# Mutating a minibinder against S-adenosylmethionine decarboxylase

The target was S-adenosylmethionine decarboxylase from Chloroflexota.

Target sequence: MLVHLMLELYNIDRGILENEPLLRRVLTEYPDRVGMEKVSPVHLYDIETSNPLDAGMSGFVVIAQSHISLHAWPEYGEVDIDICSCKEFSQEDAIAYAKEIFQTDDVESHFVVRATRSLRPDEPDPARLEAALAARRKKATEVR

Starting minibinder: GRQYYTVKEQKEYAKKQARKFVKANGLSEKLLQKVLDLIDNSKKKRGTLVLHAKKGSLTATYQ

Predicted structure:
Amino acid sequence: MLVHLMLELYNIDRGILENEPLLRRVLTEYPDRVGMEKVSPVHLYDIETSNPLDAGMSGFVVIAQSHISLHAWPEYGEVDIDICSCKEFSQEDAIAYAKEIFQTDDVESHFVVRATRSLRPDEPDPARLEAALAARRKKATEVR
Amino acid sequence: GRQYYTVKEQKEYAKKQARKFVKANGLSEKLLQKVLDLIDNSKKKRGTLVLHAKKGSLTATYQ
């Protein structure tokens, strides 16, 4: 099943939230801290808006199990963190890491366990499976 | 990929995750038991668990 841990951290020093190397390091290290494999570069963008109080950095990284994202709001002293995964992870370690990096104990957590529509099939379609395996073998050869 | 689950397996997974969430947020066993009962008593074949922790309180839905 797919799970979302959403953290909202408050009362953060704006200097932390304006520190691009720190925010980039968070997205680089968070996968390892929650036992997940990063499979993309870190993407981090300085977002300008018509209201400068809403300006801040936003970023994400793709993991094998889905993604991790953050949105920093320096003028509000806030950061929003999303951890989406189909693999189980330590919510306690994820929250502890965020508190340590952002130097705050003022945290709200939302957690969603999404039901899947697909139930375990009684019998898989052998032709569909064989076609998928053949396509994966061809793709691997072409890349090399 | 994603694993496939029976209705019973989905409920047991949701309960396992609820226990982890309550522990991670330092919430009471009394609050946890309310969430476990919410999941167990649901008539839904497919439920989404939503939890929110704020300053020692817990809000839960299973829909």

All structures and binding effects were computed rather than measured.

## 1. Positions 24 and 49

Mutating binder Ala24 to Arg and Leu49 to Trp gave a predicted loss. Ala24, in the first helix, had rested against target Gln91 and Glu92, while Leu49, in the first strand, had paired with target Val113. The candidate could not be placed reliably, perhaps because the larger side chains crowded these sites.

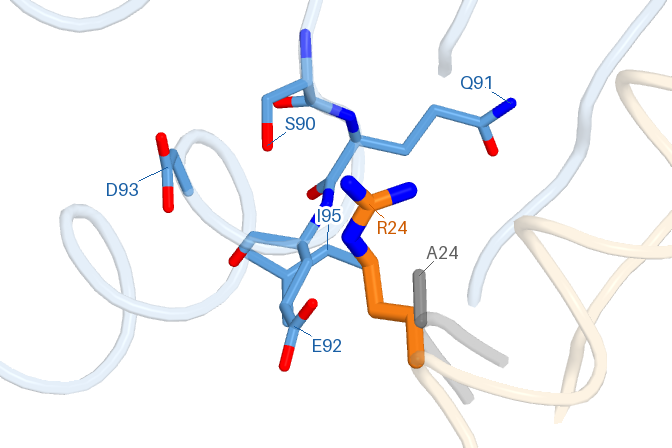
Ala24 to Arg, laid onto the earlier pose, with the old side chain gray, the new one orange, and target residues, including Gln91 and Glu92, blue. The close-ups each come from a single predicted structure, whose polar contacts are dashed; only those that persist from model to model count as bonds in the text.

## 2. Positions 49 and 51

With Leu49 to Met and Leu51 to Ile, the candidate came out behind the starting design in the prediction. The leucines had met target Val113 and Phe111, respectively, through packing and backbone hydrogen bonds. No dependable model of the complex emerged, but both replacements were hydrophobic, suggesting that shape also mattered.

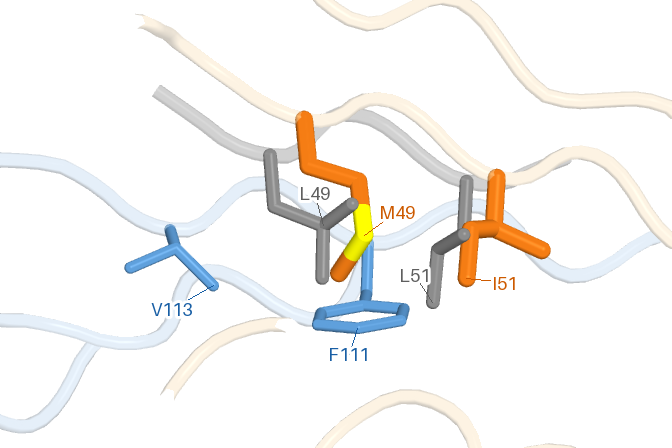
Leu49 to Met and Leu51 to Ile beside target Phe111 and Val113.

## 3. Positions 24 and 52

Predicted affinity decreased on changing Ala24 to Asp and His52 to Lys. The strand histidine had hydrogen-bonded to target Glu108 and His110. The new contacts were uncertain, though lysine lacked a ring to lay against His110, and aspartate may have been repelled by target Glu92.

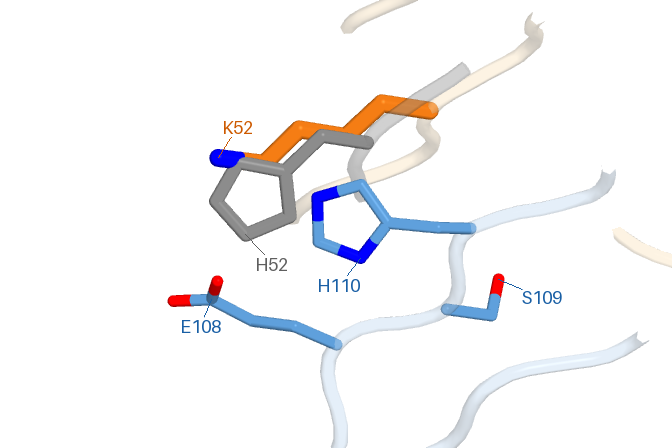
His52 to Lys near target Glu108, Ser109 and His110.

## 4. Positions 13 and 24

Tyr13 to Gln, combined with Ala24 to Leu, was expected to reduce affinity, so the starting design stayed. From the helix, Tyr13 had covered target Met1, Val3, Glu88 and Val113. A smaller, polar glutamine probably suited this largely hydrophobic patch less well, although no reliable binding geometry was available to show it.

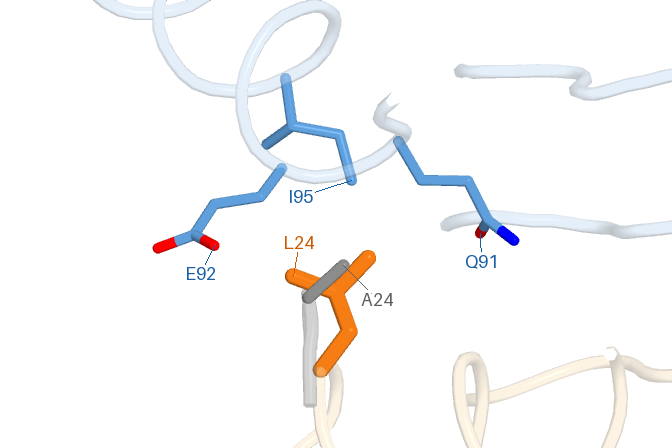
Ala24 to Leu near target Gln91, Glu92 and Ile95.

## 5. Positions 4 and 13

Tyr4 to Gly and Tyr13 to Phe produced a predicted gain, making this the best design so far. Phe13 kept the tyrosine's packing partners, suggesting that the hydroxyl was dispensable. In the binder's N-terminal loop, Gly4 exchanged packing against target Ser118, Leu119 and Arg120 for a backbone hydrogen bond to Arg120. Binder Gln10 also reached target Ala115, while binder Tyr5 lost its hydrogen bond to target Met1. Neither mutation could be credited alone.

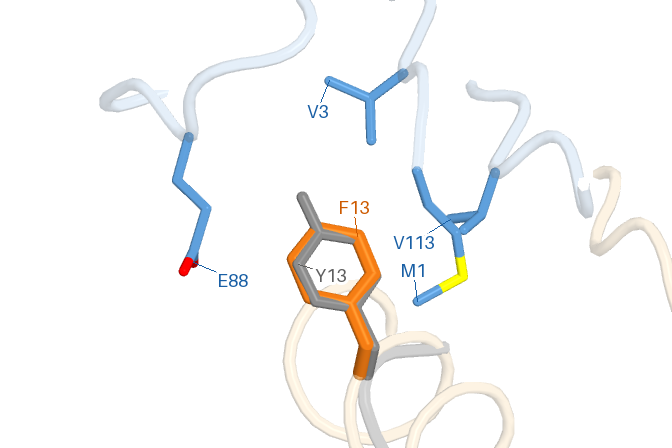
Tyr13 to Phe among target Met1, Val3, Glu88 and Val113.

## 6. Positions 5, 20 and 52

Predicted affinity increased with Tyr5 to Phe, Lys20 to Asn and His52 to Phe, and all three were retained. Phe5 stayed against target Met1 and added a backbone hydrogen bond with target Arg120. Phe52 traded histidine's hydrogen bond to target Glu108 for packing, while remaining against His110. These contacts may have offset the change in the helix, where Asn20 gave up a salt bridge to target Glu88 and only grazed Gln91.

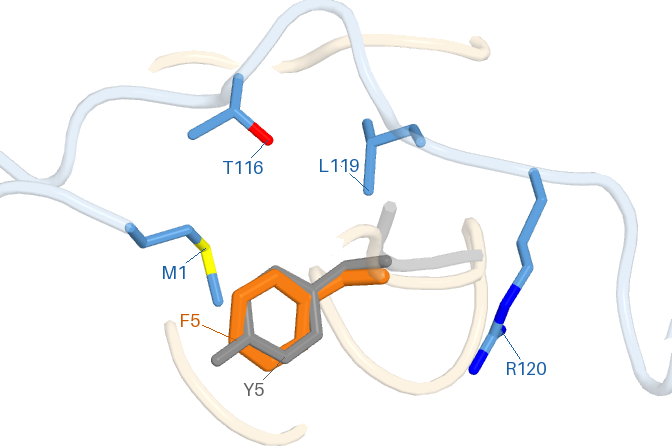
Tyr5 to Phe near target Met1, Leu119 and Arg120.

## 7. Positions 46 and 49

Arg46 to Glu together with Leu49 to Arg caused a large predicted loss. Arg46, in a loop, had lain against target Ala115, Thr116, Arg117 and Leu119. Glutamate might have complemented Arg117, yet the candidate found no convincing placement. Putting a charge against hydrophobic target Val113 may have outweighed any benefit.

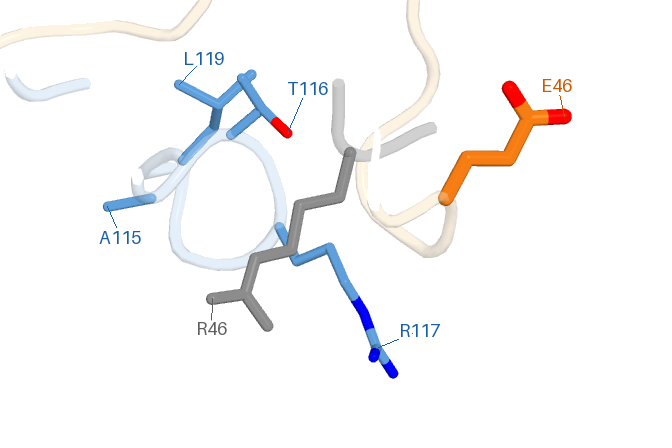
Arg46 to Glu near target Thr116, Arg117 and Leu119.

## 8. Positions 4 and 51

The candidate carrying Gly4 to Glu and Leu51 to Phe came out far behind in the prediction. Gly4 had by now only brushed target residues Ser118 to Arg120, whereas Leu51 had sat against target Phe111. A rigid ring may have disturbed the strand pairing there, but the model was too uncertain to tell.

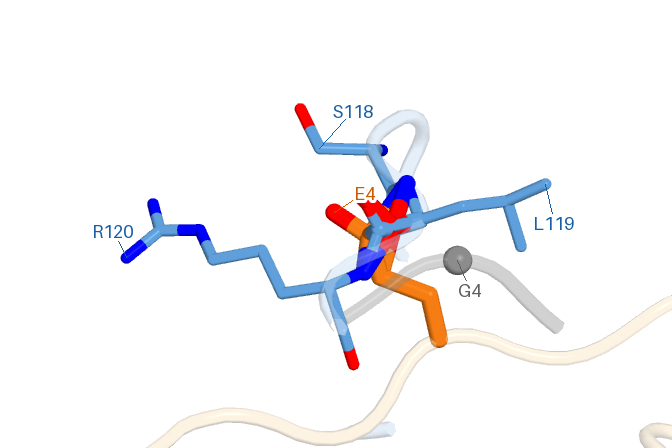
Gly4 to Glu beside target Ser118, Leu119 and Arg120.

## 9. Positions 1 and 53

Changing Gly1 to Arg and Ala53 to Val sharply decreased predicted affinity. The terminal glycine had scarcely reached target Gln65, and Ala53 had paired its backbone with target Ser109. These contacts did not explain the loss, and the new interface remained unresolved.

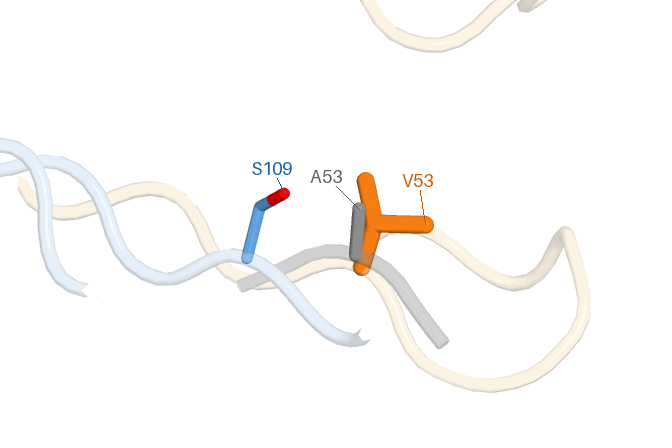
Ala53 to Val beside target Ser109.

## 10. Positions 4 and 48

Gly4 to Tyr and Thr48 to Val were expected to enhance affinity, and both were carried forward. The restored tyrosine lay against target Ser118 and Arg120, with a backbone hydrogen bond to the latter. Val48, like threonine a branched residue suited to strands, made only light contact around target Val112 to Arg114. New hydrogen bonds from binder Arg2 and Arg46 to target Ser118 and Thr116, respectively, may have contributed.

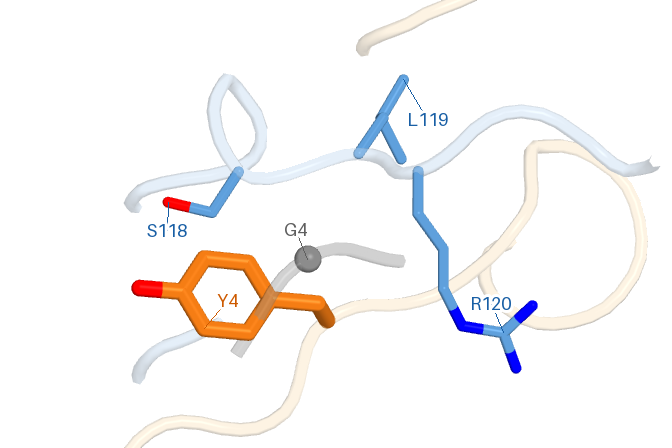
Gly4 to Tyr beside target Ser118, Leu119 and Arg120.

## 11. Positions 54 and 55

Lys54 to Arg and Lys55 to Arg brought a large predicted loss. Arg54 preserved the packing and salt bridge with target Glu108, and loop position 55 had no lasting contact either way. Elsewhere, binder Arg2 lost its hydrogen bond to target Ser118 while binder Gln10 gained one to target Thr116. The contacts left so large a drop unexplained.

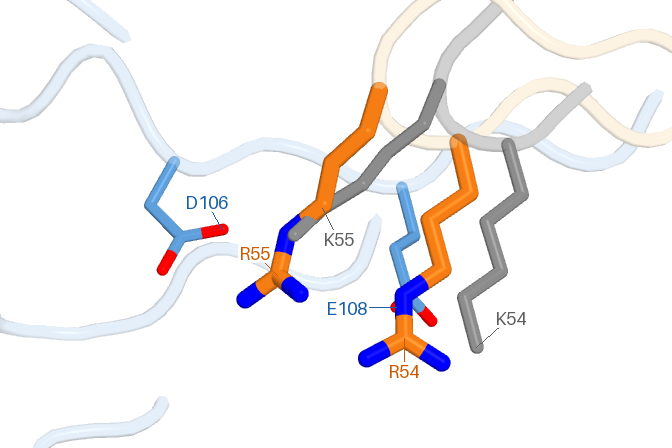
Lys54 to Arg and Lys55 to Arg near target Asp106 and Glu108.

## 12. Positions 10 and 48

After Gln10 to Leu and Val48 to Leu, predicted affinity decreased steeply. Helix residue Gln10 had nestled against target Met1, Thr116 and Leu119, while Val48 had skimmed the target strand. Losing the polar amide or valine's strand preference could have been responsible, but no trustworthy complex was obtained.

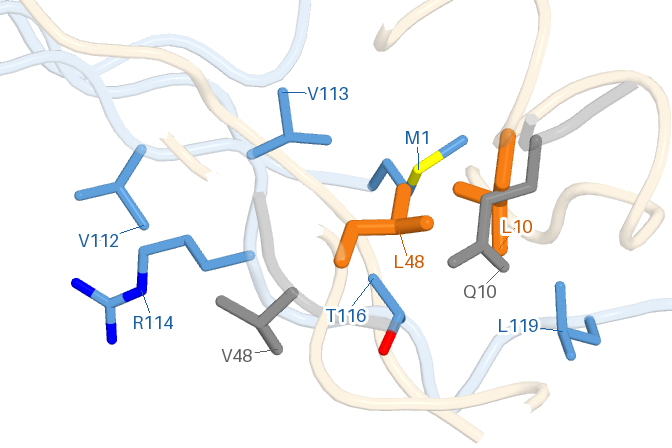
Gln10 to Leu and Val48 to Leu, laid onto the earlier pose, near target Met1, Arg114, Thr116 and Leu119.

## 13. Positions 20 and 53

Asn20 to Leu with Ala53 to Val came out far behind the best design so far in the prediction. Leu20 hardly engaged target Glu88 and Gln91, while Val53 kept the backbone hydrogen bond to target Ser109 and added packing. The contacts offered no clear cause, although both candidates containing Val53 fared badly.

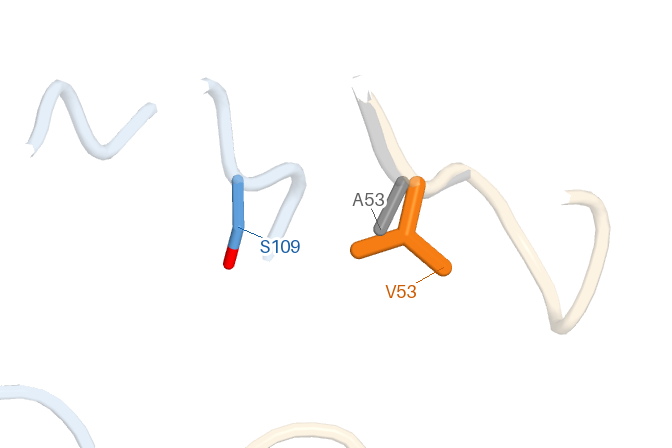
Ala53 to Val next to target Ser109.

## 14. Positions 45 and 51

Lys45 to Gln and Leu51 to Tyr were expected to reduce affinity greatly. Loop residue Lys45 had made only glancing contact with target Leu119. Although the new arrangement was uncertain, isoleucine, phenylalanine and tyrosine at position 51 had now all accompanied losses, suggesting that leucine fitted target Phe111 better.

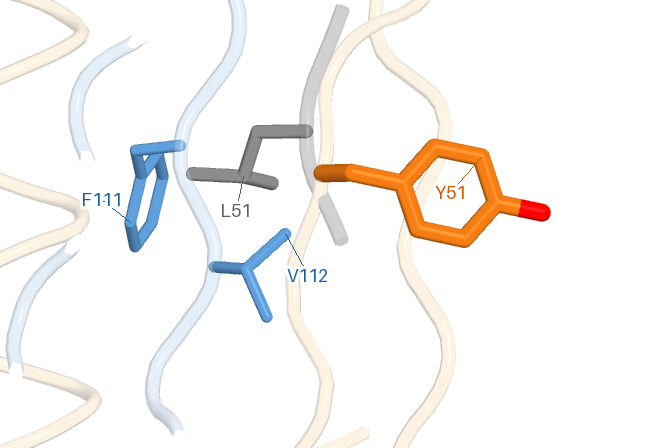
Leu51 to Tyr beside target Phe111 and Val112.

## 15. Positions 9 and 47

Mutating Glu9 to Ala and Gly47 to Leu led to a large predicted loss. Alanine removed the helix's salt bridge to target Arg120. Leu47 only brushed target Val113 and Ala115, and neighbouring binder Arg46 lost its backbone hydrogen bond to target Thr116. The missing charge pair, a less flexible loop, or both could have accounted for the result.

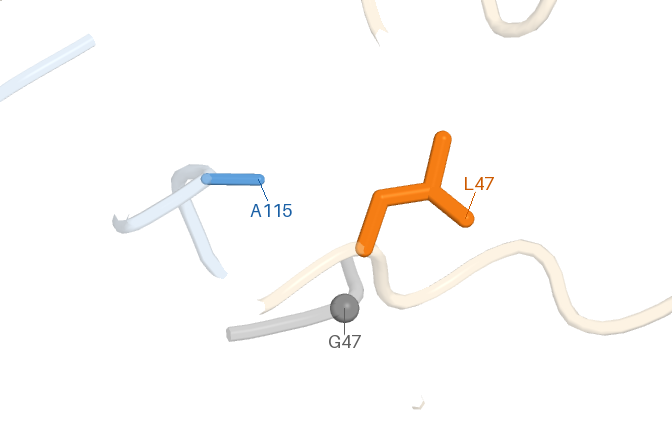
Gly47 to Leu near target Ala115.

## 16. Positions 46 and 50

Arg46 to Thr and Val50 to Thr gave a large predicted gain, and the candidate became the best design so far. Thr46 packed against target Thr116, Arg117 and Leu119 without placing a positive charge beside Arg117, plausibly relieving repulsion. In the strand, Thr50 touched target Val112 more lightly than valine had. Binder Arg2, Val7 and Gln10 gained contacts, but the same ones had appeared in candidate 13 and were probably insufficient alone. Neither mutation was tested separately.

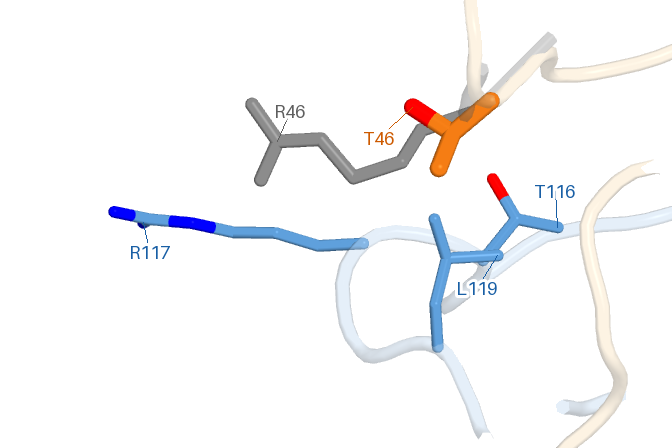
Arg46 to Thr beside target Thr116, Arg117 and Leu119.

## 17. Positions 17 and 54

With Gln17 to Leu and Lys54 to Met, predicted affinity decreased sharply. From the helix, Gln17 had hydrogen-bonded to target Glu88 and Gln91 while lying against Phe111 and Val113, and binder Lys54 had rested on target Glu108. The candidate could not be positioned with confidence, possibly because nonpolar replacements left the polar partners unsatisfied.

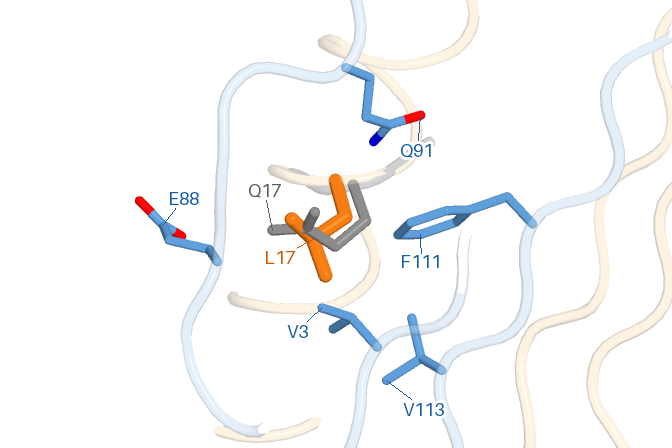
Gln17 to Leu among target Glu88, Gln91, Phe111 and Val113.

## What the predictions favored

Candidate 16 was the best overall, far ahead of the starting design in the prediction. It carried Tyr5 to Phe, Tyr13 to Phe, Lys20 to Asn, Arg46 to Thr, Thr48 to Val, Val50 to Thr and His52 to Phe.

Final minibinder: GRQYFTVKEQKEFAKKQARNFVKANGLSEKLLQKVLDLIDNSKKKTGVLTLFAKKGSLTATYQ

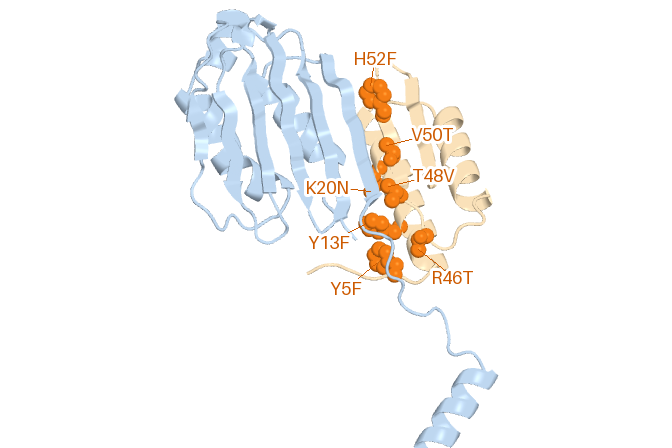
The final complex, with the target pale blue, the binder pale orange, and side chains differing from the start as orange spheres.

The predictions favored a binder strand paired through Leu49, Leu51 and Ala53 with target Val113, Phe111 and Ser109, with Phe52 against target Glu108 and His110. In the helix, they favored aromatic rings at 13 and 21 over target Val3 and Phe111, hydrogen-bonding glutamines at 10 and 17, an acid at 9 facing target Arg120, and a small residue at 24. In the loops, Phe5 covered target Met1, and neutral Thr46, followed by Gly47, suited the surface around target Arg117.

Because mutations always came in combination, these individual preferences remained inferences. On that evidence, the predictions favored avoiding larger residues at 24, 47 and 53, positive charge at 46, and replacements for Leu49, Leu51 or Lys54, even conservative ones.